A site that mixes charges with small nonpolar patches sets a binder two tasks: it must cover the nonpolar surface, and it must find partners for the polar groups it takes out of water. Such was the largely helical site on this target, a DUF4129 domain-containing protein from Deinococcus (possibly just one domain of it), where glutamates and arginines lay among leucines, alanines and prolines.

Target sequence: RPALAFVRRRALPPDPALLALHDLSTRLRLPRGPGETPTAYAERAAAHSPQQAPLLRDIARRFNALRYGPQASPEELRQLQALVRQVRRTERT

Starting antibody Fv: VH: EVKLDETGGGLVQPGRPMKLSCVASGFDFSTYFMNWVRQSPEKGLEWVAQIFSGKYVTETYYSDSVKGRFTISRDDSKSSVYLQMNNLRVEDMGIYYCTGSLNNKQYWGQGTSVTVSS VL: DVVMTQTPLSLPVSLGDQASISCRSSQSLYLYGFGNALRWYLQKPGQSPKVLIYKASNRASGVPDRFSGSGSGTDFTLKISRVEAEDLGVYFCSQDIEYPYTFGGGTKLEIK

Structure prediction before any mutation:
């Protein structure tokens, strides 16, 4: 039944807050582990990129507020995305 | 109690500048997104500009009708948001409201009137 | 731009009537994980708009339960179960799912 499974998966749009976290992990070249909380990831990322630690912790705090707080709004998502765009990409040199 | 108090409106000639101010109290101003929204009989309610909260990024966004002429700014130490309006046009006239939002909460000031007339 | 179309433009009622106001958006206002980015406001004469409903169906603090919002995607409705004198004024909808933020043209609720 691949066609039915394919149709069911098309009905759910991706979570844009999780996409922002994925963009962060791509920018840092540092994948988030299965089950790793955003807070734990931010601390590991801060050790990896110490100059950006306050920004990375702010990103995790805002993600948690957005996802686990009582009220989420589109402008708060846009701010999370803007913060992720400020993260300096990790280079291979 | 939440209060947003707009000032700085009045009569201005086309092509001239004007600066609006909004002083906030009764909420944690530095955490709120701030906006200007204007209202006229011809066009109704129109969003004008937004400025983000927070110290790592301060992004501003503008409607196309004011982009390049208007500048939104904030001073968290004074709990204030501003709208610098340059090269005012007749179509900019209306009542300008300051608004603040966070967590789906949204507060509106009483508005300040801007009249653009020769 | 997301166009917000309200109907009717004017809604004459008697006190105690049910009122129903429609808002239609030119694009879906649904954002996964966030719901529908639709607010309803009431602007009473001489006052600024006040938020009644956020996320299409949630009443703002202090708003009586005779106000209810419903709908999703592109079609939204505000209902007032029993109109009172304090409910008279102009009702607006708005979207904040994308820039520029846009408002409906308003619906004037007035005594017939």

Every structure and outcome described here came from computation, and none from a laboratory measurement. Numbering is sequential along each chain. Binder residues always carry VH or VL, and residues without a chain label belong to the target.

At the start, VH Phe33 rested against Glu75, Glu76 and Gln79, while CDR-H2 reached from Pro54 to Gln86. CDR-H3 met the stretch from Gln71 to Glu76, CDR-L1 covered Leu66, Pro74 and Leu77, and CDR-L3 gathered around Arg78. Each step applied several swaps to the baseline, the best design up to that point.

## Step 1: CDR-H2 and CDR-L1

VH p.Ser53Ala/VH p.Val57Pro/VL p.Gly33Lys ranked far worse than the start. VH Ala53 kept the backbone hydrogen bond to Gln79 but lost the side-chain one, and VH Pro57 traded packing on Leu83 and Gln86 for a backbone bond to Gln86. VL Lys33 formed a salt bridge with Asp15 but also approached Arg67, whose like charge may have offset that gain.

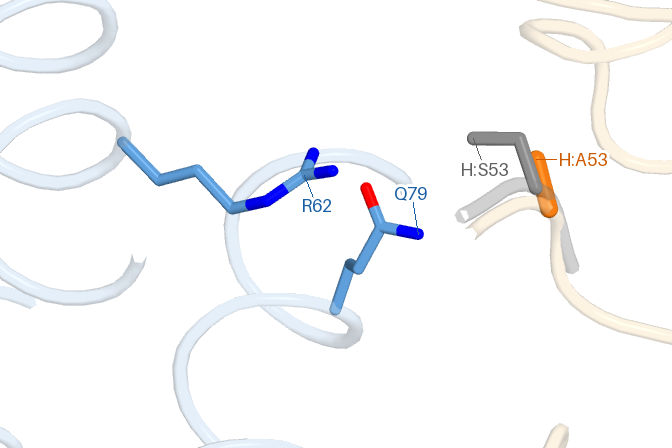
VH p.Ser53Ala near Arg62 and Gln79, with the old side chain gray, the new one orange and target residues blue. In every panel, a dashed line is a polar contact in that particular model; the text follows the consensus of the predictions, so the two can differ.

## Step 2: CDR-H1, CDR-H2 and CDR-L3

VH p.Phe33Glu/VH p.Ser53Tyr/VL p.Tyr99Trp was a poorer predicted binder. VH Glu33 paired with Arg78 but no longer covered Glu76 and Gln79. VH Tyr53 reached Arg62, and VL Trp99 stayed against Arg78. Glu75 gained a salt bridge with VL Arg39 while losing hydrogen bonds from VH Gln50 and VH Ser101, so the new charge pairs apparently did not repay what was displaced.

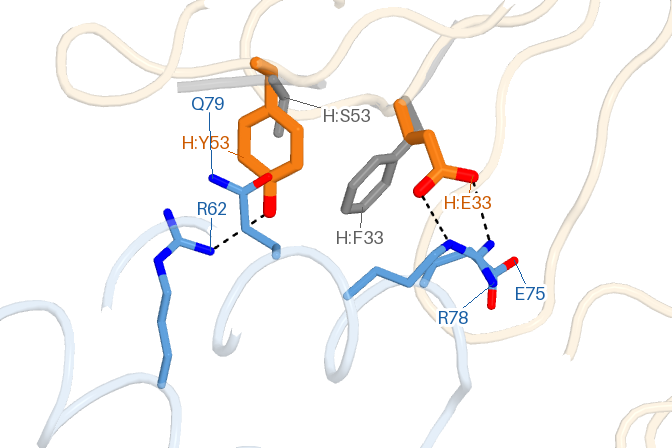
VH p.Ser53Tyr/VH p.Phe33Glu with Arg62, Glu75, Arg78 and Gln79, the old binder overlaid on the new pose.

## Step 3: Two aromatic positions

VH p.Phe33Trp/VL p.Tyr32Thr was predicted to bind far worse, and in a different pose. VH Trp33 lay against Phe63, away from the Glu75 patch, while VL Thr32 made a backbone hydrogen bond to Arg62 in place of packing on Pro13, Pro14 and Asp15. With the whole binder moved, neither swap could be judged separately.

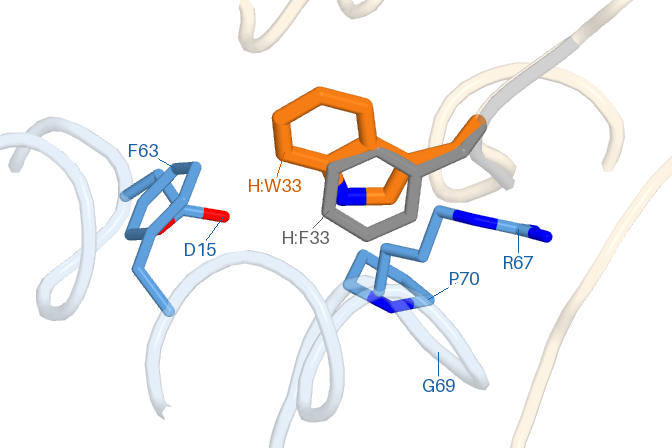
VH p.Phe33Trp with Asp15, Phe63 and Arg67, the old binder overlaid on the new pose.

## Step 4: CDR-H3 and the VL loops

VH p.Ser101Thr/VL p.Leu31Asp/VL p.Ile97Met ranked far worse. In the baseline, VH Ser101 hydrogen-bonded to Glu75, VL Leu31 covered Pro74, and the VL Ile97 backbone held Arg78. The variant could not be placed reliably, so its contacts were unknown, although a carboxylate facing a nonpolar proline ring was a plausible liability.

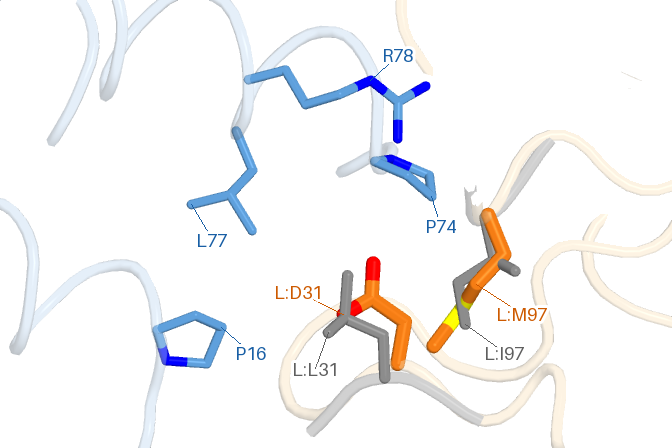
VL p.Leu31Asp/VL p.Ile97Met with Pro74, Leu77 and Arg78, the variant overlaid on the earlier design's pose.

## Step 5: VH positions 33 and 53

VH p.Phe33Asn/VH p.Ser53Arg was predicted to diminish binding sharply. VH Asn33 hydrogen-bonded to Glu75 but gave up the ring's contact with Glu76 and Gln79. VH Arg53 left Gln79 for a salt bridge with Glu76, close to the like charge of Arg62, and VH Glu59 lost its bridge to Arg85. Repulsion and lost packing may both have contributed.

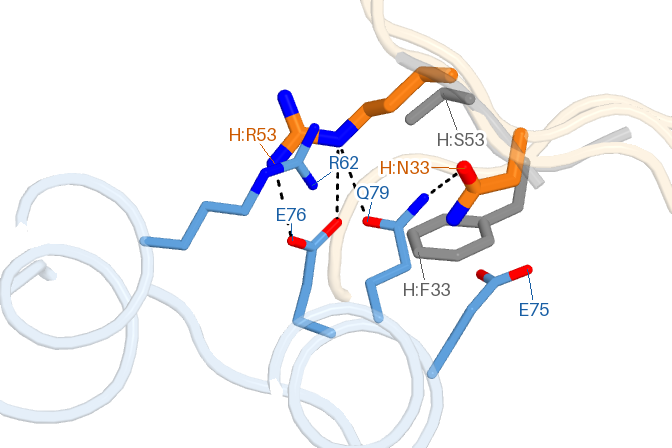
VH p.Ser53Arg/VH p.Phe33Asn among Arg62, Glu75, Glu76 and Gln79.

## Step 6: CDR-H2 and CDR-H3

VH p.Tyr56Thr/VH p.Leu102Lys/VH p.Asn104Leu ranked better and became the baseline. Where VH Tyr56 had lain over Pro54, Leu55 and Asp58, threonine hydrogen-bonded to Asp58 and touched Leu83. Its hydroxyl and methyl groups probably suited this mixed surface. VH Leu104 replaced a hydrogen bond to the Ala72 backbone with packing on Gln71 and Ser73, while VH Lys102 only grazed Glu75 and Glu76. The credit belonged to the three swaps jointly.

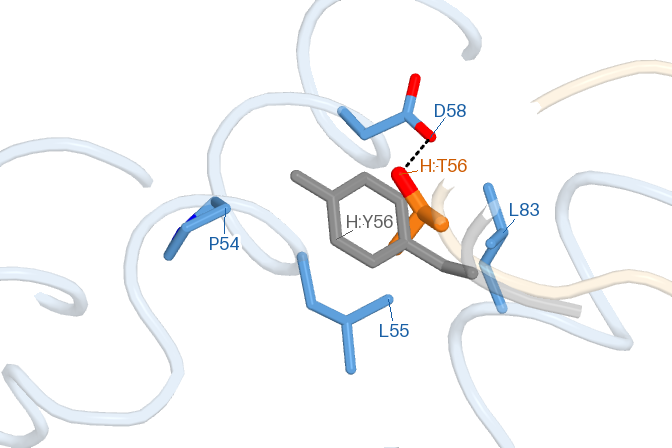
VH p.Tyr56Thr beside Pro54, Leu55, Asp58 and Leu83.

## Step 7: VH positions 52, 53 and 101

VH p.Phe52Arg/VH p.Ser53Gln/VH p.Ser101Arg gave a much poorer predicted binder than the new baseline. The pose changed: VH Arg52 paired with Glu76 instead of covering Arg78 and Gln79, VH Gln53 left Gln79 to brush Pro70, and VH Arg101 bonded through its backbone to Gln71, abandoning Glu75. The long side chains may not have fitted the original arrangement.

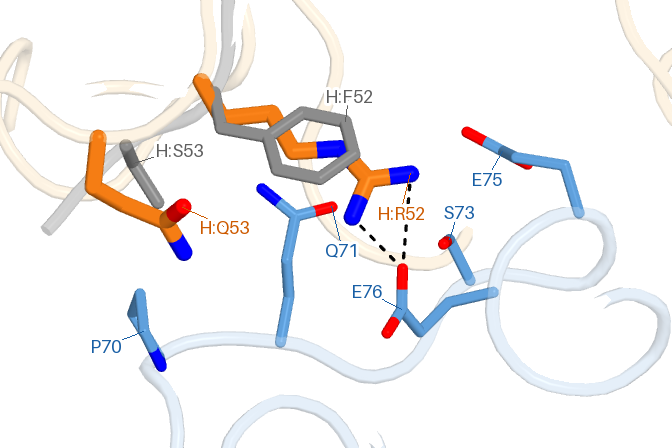
VH p.Phe52Arg/VH p.Ser53Gln with Pro70, Gln71 and Glu76, the old binder overlaid on the new pose.

## Step 8: CDR-H3 and CDR-L1

With VH p.Asn103Phe/VH p.Leu104Ser/VL p.Leu31Gln, the design ranked far worse. VH Phe103 kept the backbone bond to Glu76 and added contacts with Ala65, Gln71, Ala72 and Ser73, while VH Ser104 scarcely reached Gln71. VL Gln31 retained Pro74 but lost Pro16. Elsewhere, VL Asp96 came close to Glu75, a possible source of repulsion. A well-connected new side chain did not ensure a better design.

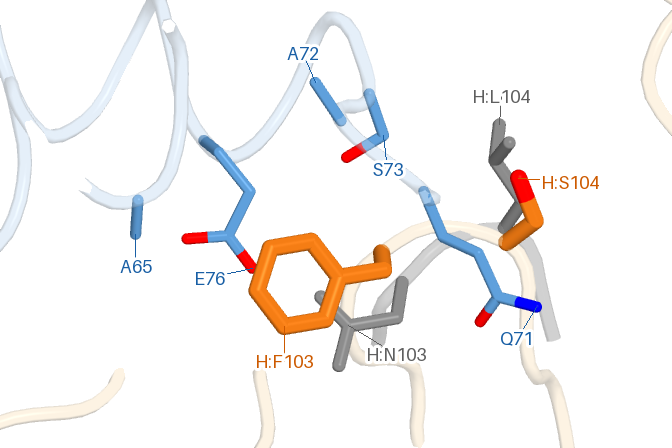
VH p.Asn103Phe/VH p.Leu104Ser beside Ala65, Gln71, Ala72, Ser73 and Glu76.

## Step 9: VH positions 35, 55 and 59

VH p.Asn35Gln/VH p.Lys55Pro/VH p.Glu59Phe was predicted to boost binding, and all three swaps were carried forward. VH Phe59 gave up the salt bridge to Arg85 but spread across Ala82, Leu83 and Gln86. VH Pro55 met Pro54 and Asp58, where lysine had made no lasting contact, and VH position 35 stayed off the target. Burying nonpolar surface may have been worth more than the charge pair, though no swap was tested alone.

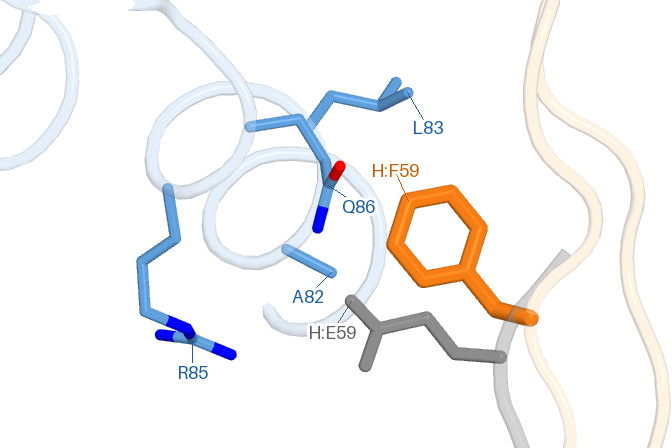
VH p.Glu59Phe beside Ala82, Leu83, Arg85 and Gln86.

## Step 10: Smaller side chains

VH p.Phe33Val/VH p.Pro55Ser/VL p.Leu31Gly was predicted to bind far worse than the updated baseline. VH Val33 still touched Glu75, but VH Ser55 lost Pro54 and only skimmed Asp58. VL Gly31 had no side chain to cover Pro74, which also lost VL Ala37. Reduced nonpolar contact was a likely cost.

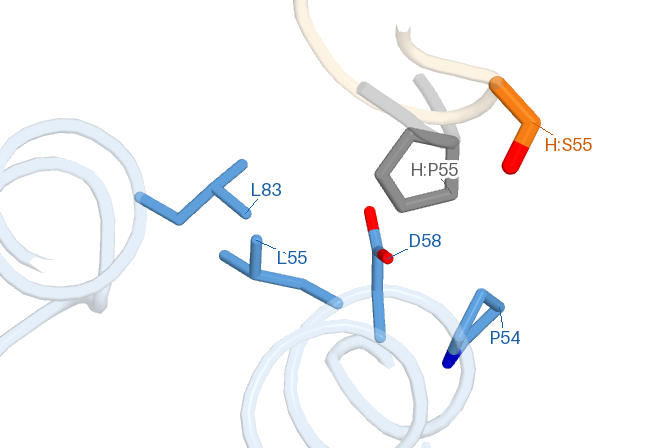
VH p.Pro55Ser near Pro54, Leu55, Asp58 and Leu83.

## Step 11: CDR-H1, CDR-H3 and CDR-L1

VH p.Phe33Arg/VH p.Leu104Ile/VL p.Tyr32Lys ranked worse. VH Arg33 stayed against Glu75 and added a salt bridge to Glu76 and a hydrogen bond to Ser73. However, VH Ile104 lost Ala72 and Ser73, and VL Lys32 hardly reached Pro14, whereas tyrosine had covered Pro13 and Asp15. These packing losses may have outweighed the polar gains.

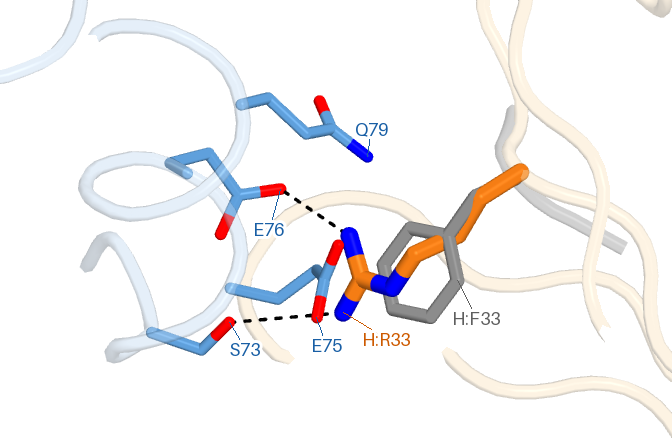
VH p.Phe33Arg among Ser73, Glu75, Glu76 and Gln79.

## Step 12: VH positions 52 and 104, VL position 34

VH p.Phe52Met/VH p.Leu104Asn/VL p.Phe34Met left predicted binding about the same and was not kept. VH Met52 held Gln79 and added Arg78, while VL Met34 preserved the ring's contacts with Leu66, Ala72, Ser73 and Leu77, losing Pro74. VH Asn104 exchanged packing for its original bond to the Ala72 backbone. Flexible, nonpolar methionine seemed a fair substitute for either ring, unless opposing effects cancelled.

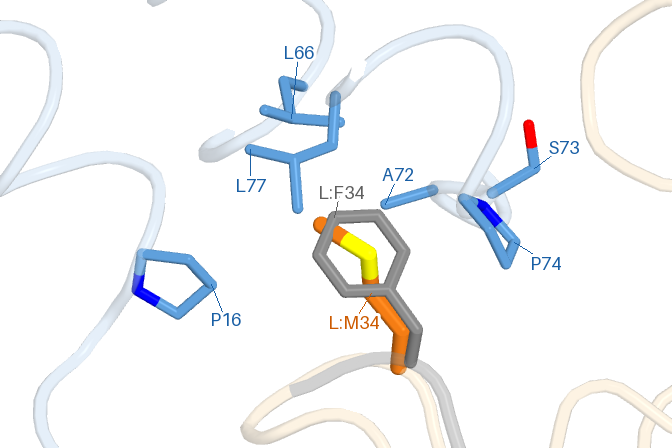
VL p.Phe34Met beside Leu66, Ala72, Ser73, Pro74 and Leu77.

## Step 13: CDR-H1, CDR-L2 and CDR-L3

VH p.Phe33Arg/VL p.Asn58Tyr/VL p.Ile97Trp was a far poorer predicted binder. VH Arg33 now bridged both Glu75 and Glu76, VL Tyr58 lost a faint contact with Gln71, and VL Trp97 kept the backbone bond to Arg78. VH Ser53 lost its bond to Arg62. These contacts did not explain so large a drop, although stripping water from charged groups can cost more than salt bridges return.

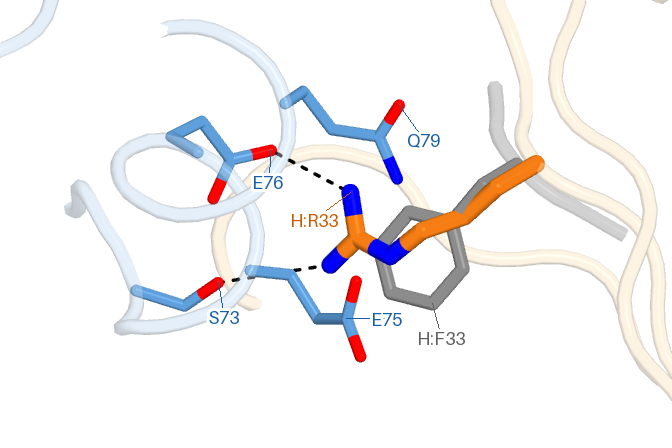
VH p.Phe33Arg shown with Ser73, Glu75, Glu76 and Gln79.

## Step 14: Three aromatic positions

VH p.Phe59Thr/VL p.Phe34Trp/VL p.Tyr99His was predicted to diminish binding, and the pose shifted. VH Thr59 left the Ala82, Leu83 and Gln86 patch to bond with Gln79. VL Trp34, despite its size, no longer reached Leu66 or Leu77, and VL His99 hydrogen-bonded to Arg78 instead of Glu75. Lost contact with the target's leucines probably contributed.

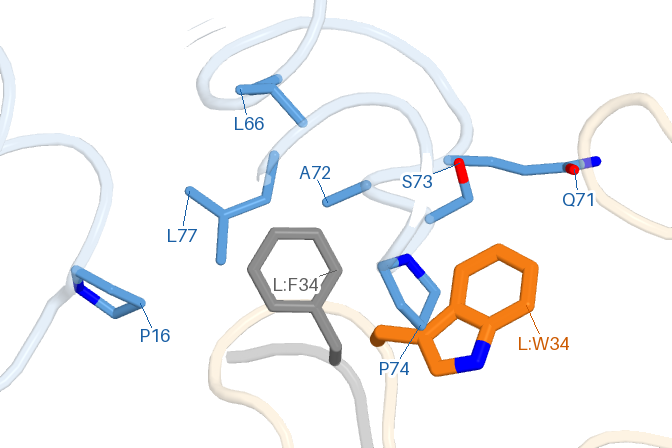
VL p.Phe34Trp near Leu66, Ala72, Ser73, Pro74 and Leu77.

## Step 15: Within CDR-L3

VL p.Ile97Gly/VL p.Glu98Thr/VL p.Tyr101Phe ranked far worse. VL Phe101 still lay against Arg78 but, lacking the hydroxyl, lost the hydrogen bonds to Glu75 and Arg78. VL Gly97 kept its backbone bond to Arg78, and VL Thr98 remained peripheral. The missing hydroxyl was the most visible explanation, but glycine may also have loosened the loop.

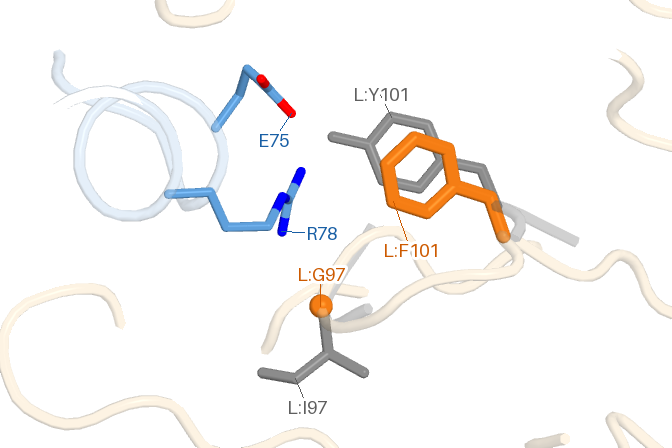
VL p.Tyr101Phe/VL p.Ile97Gly beside Glu75 and Arg78.

## Step 16: VH position 59 and VL position 97

The pair VH p.Phe59Gln/VL p.Ile97Asp was predicted to bind much worse. VH Gln59 lost Leu83 and made only glancing contact with Ala82 and Gln86, again suggesting that this patch favored a ring. VL Asp97 retained the backbone bond to Arg78, but its new charge formed no salt bridge with that residue.

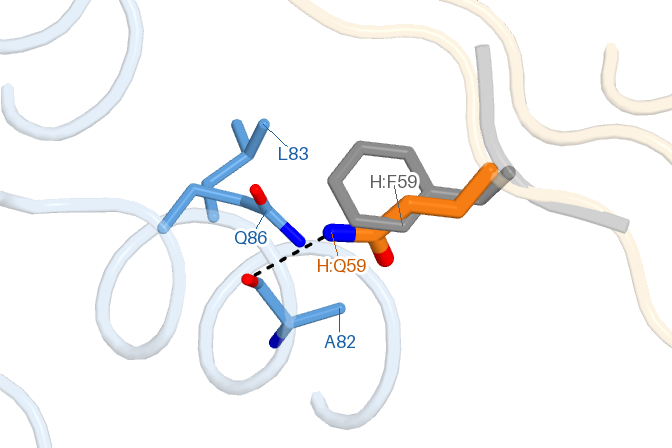
VH p.Phe59Gln near Ala82, Leu83 and Gln86.

## Step 17: VH positions 33 and 55, VL position 96

VH p.Phe33Ser/VH p.Pro55Leu/VL p.Asp96Asn produced a far poorer predicted binder. VH Ser33 fell out of contact, and VH Leu55 kept Asp58 but lost Pro54. VL Asn96 still held Arg78 and gained a hydrogen bond to Glu75. That gain apparently could not offset the lost packing, which extended to CDR-H3 at Ala72 and Ser73.

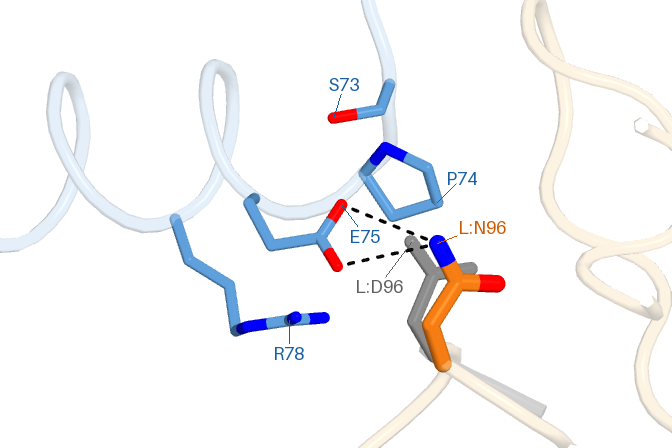
VL p.Asp96Asn among Ser73, Pro74, Glu75 and Arg78.

## Step 18: VH positions 53 and 104

VH p.Ser53Pro/VH p.Leu104Ser was a better predicted binder and became the baseline. With VH Pro53, the backbone hydrogen bond moved from Arg62 to Gln79, and VH Ser104 exchanged packing for hydrogen bonds to the Gln71 backbone. VH Phe33 regained Glu76 and Gln79, and VH Phe52 regained Arg78, perhaps because proline steadied CDR-H2. The same serine had scarcely touched Gln71 in the much poorer design of step 8, so its value seemed to depend on the accompanying swaps.

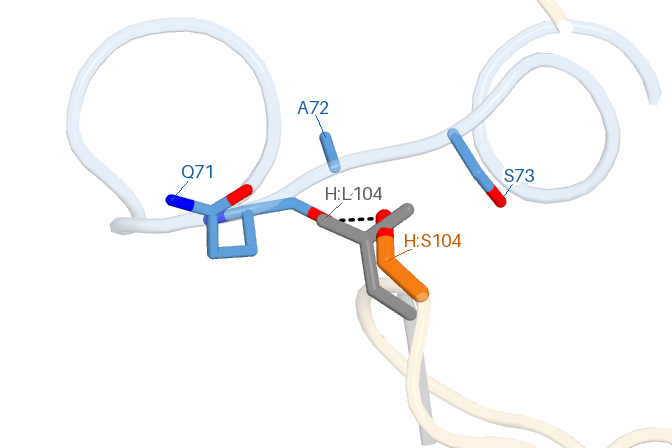
VH p.Leu104Ser beside Gln71, Ala72 and Ser73.

## The resulting design and its lessons

The design from step 18 was the best overall and ranked far better than the start. It carried VH p.Asn35Gln/p.Ser53Pro/p.Lys55Pro/p.Tyr56Thr/p.Glu59Phe/p.Leu102Lys/p.Asn104Ser, with VL unchanged.

Final sequence: VH: EVKLDETGGGLVQPGRPMKLSCVASGFDFSTYFMQWVRQSPEKGLEWVAQIFPGPTVTFTYYSDSVKGRFTISRDDSKSSVYLQMNNLRVEDMGIYYCTGSKNSKQYWGQGTSVTVSS VL: DVVMTQTPLSLPVSLGDQASISCRSSQSLYLYGFGNALRWYLQKPGQSPKVLIYKASNRASGVPDRFSGSGSGTDFTLKISRVEAEDLGVYFCSQDIEYPYTFGGGTKLEIK

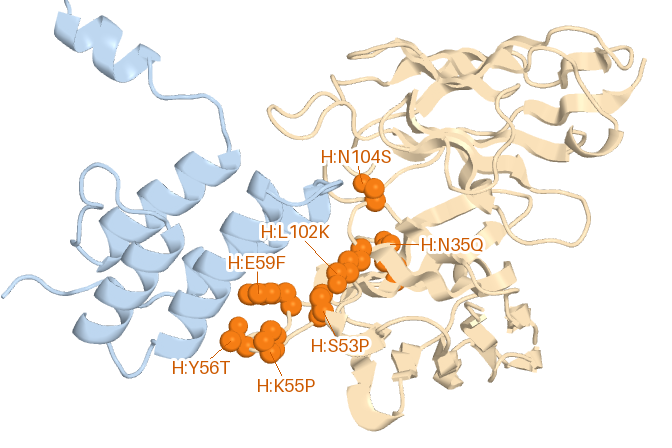
The whole final complex, with the target pale blue, the binder pale orange and side chains that differ from the start as orange spheres.

Because swaps always came in groups, preferences at single positions remain inferences. Around Glu75 and Arg78, the predictions favored aromatic packing from VH Phe33, VH Phe52 and VL Tyr99, together with hydrogen bonds from uncharged groups: VH Gln50, VH Ser101, the VL Tyr101 hydroxyl and the CDR-L3 backbone. Farther out, they favored nonpolar cover, with VH Phe59 over Ala82 and Leu83, VL Leu31 over Pro74, VL Tyr32 near Pro14, and VL Phe34 over Leu66 and Leu77. Methionine appeared tolerable at VH 52 and VL 34. The best design also had prolines at VH 53 and 55, and small hydroxyl side chains at VH 56 and 104, facing Asp58 and the Gln71 backbone.

The predictions disfavored every variant that replaced VH Phe33, VL Leu31, VL Tyr32 or VL Ile97, made VH Phe59 polar, or removed the VL Tyr101 hydroxyl. Variants that gained salt bridges also ranked worse. What they favored against this charged site was close packing and well-placed neutral hydrogen-bond partners.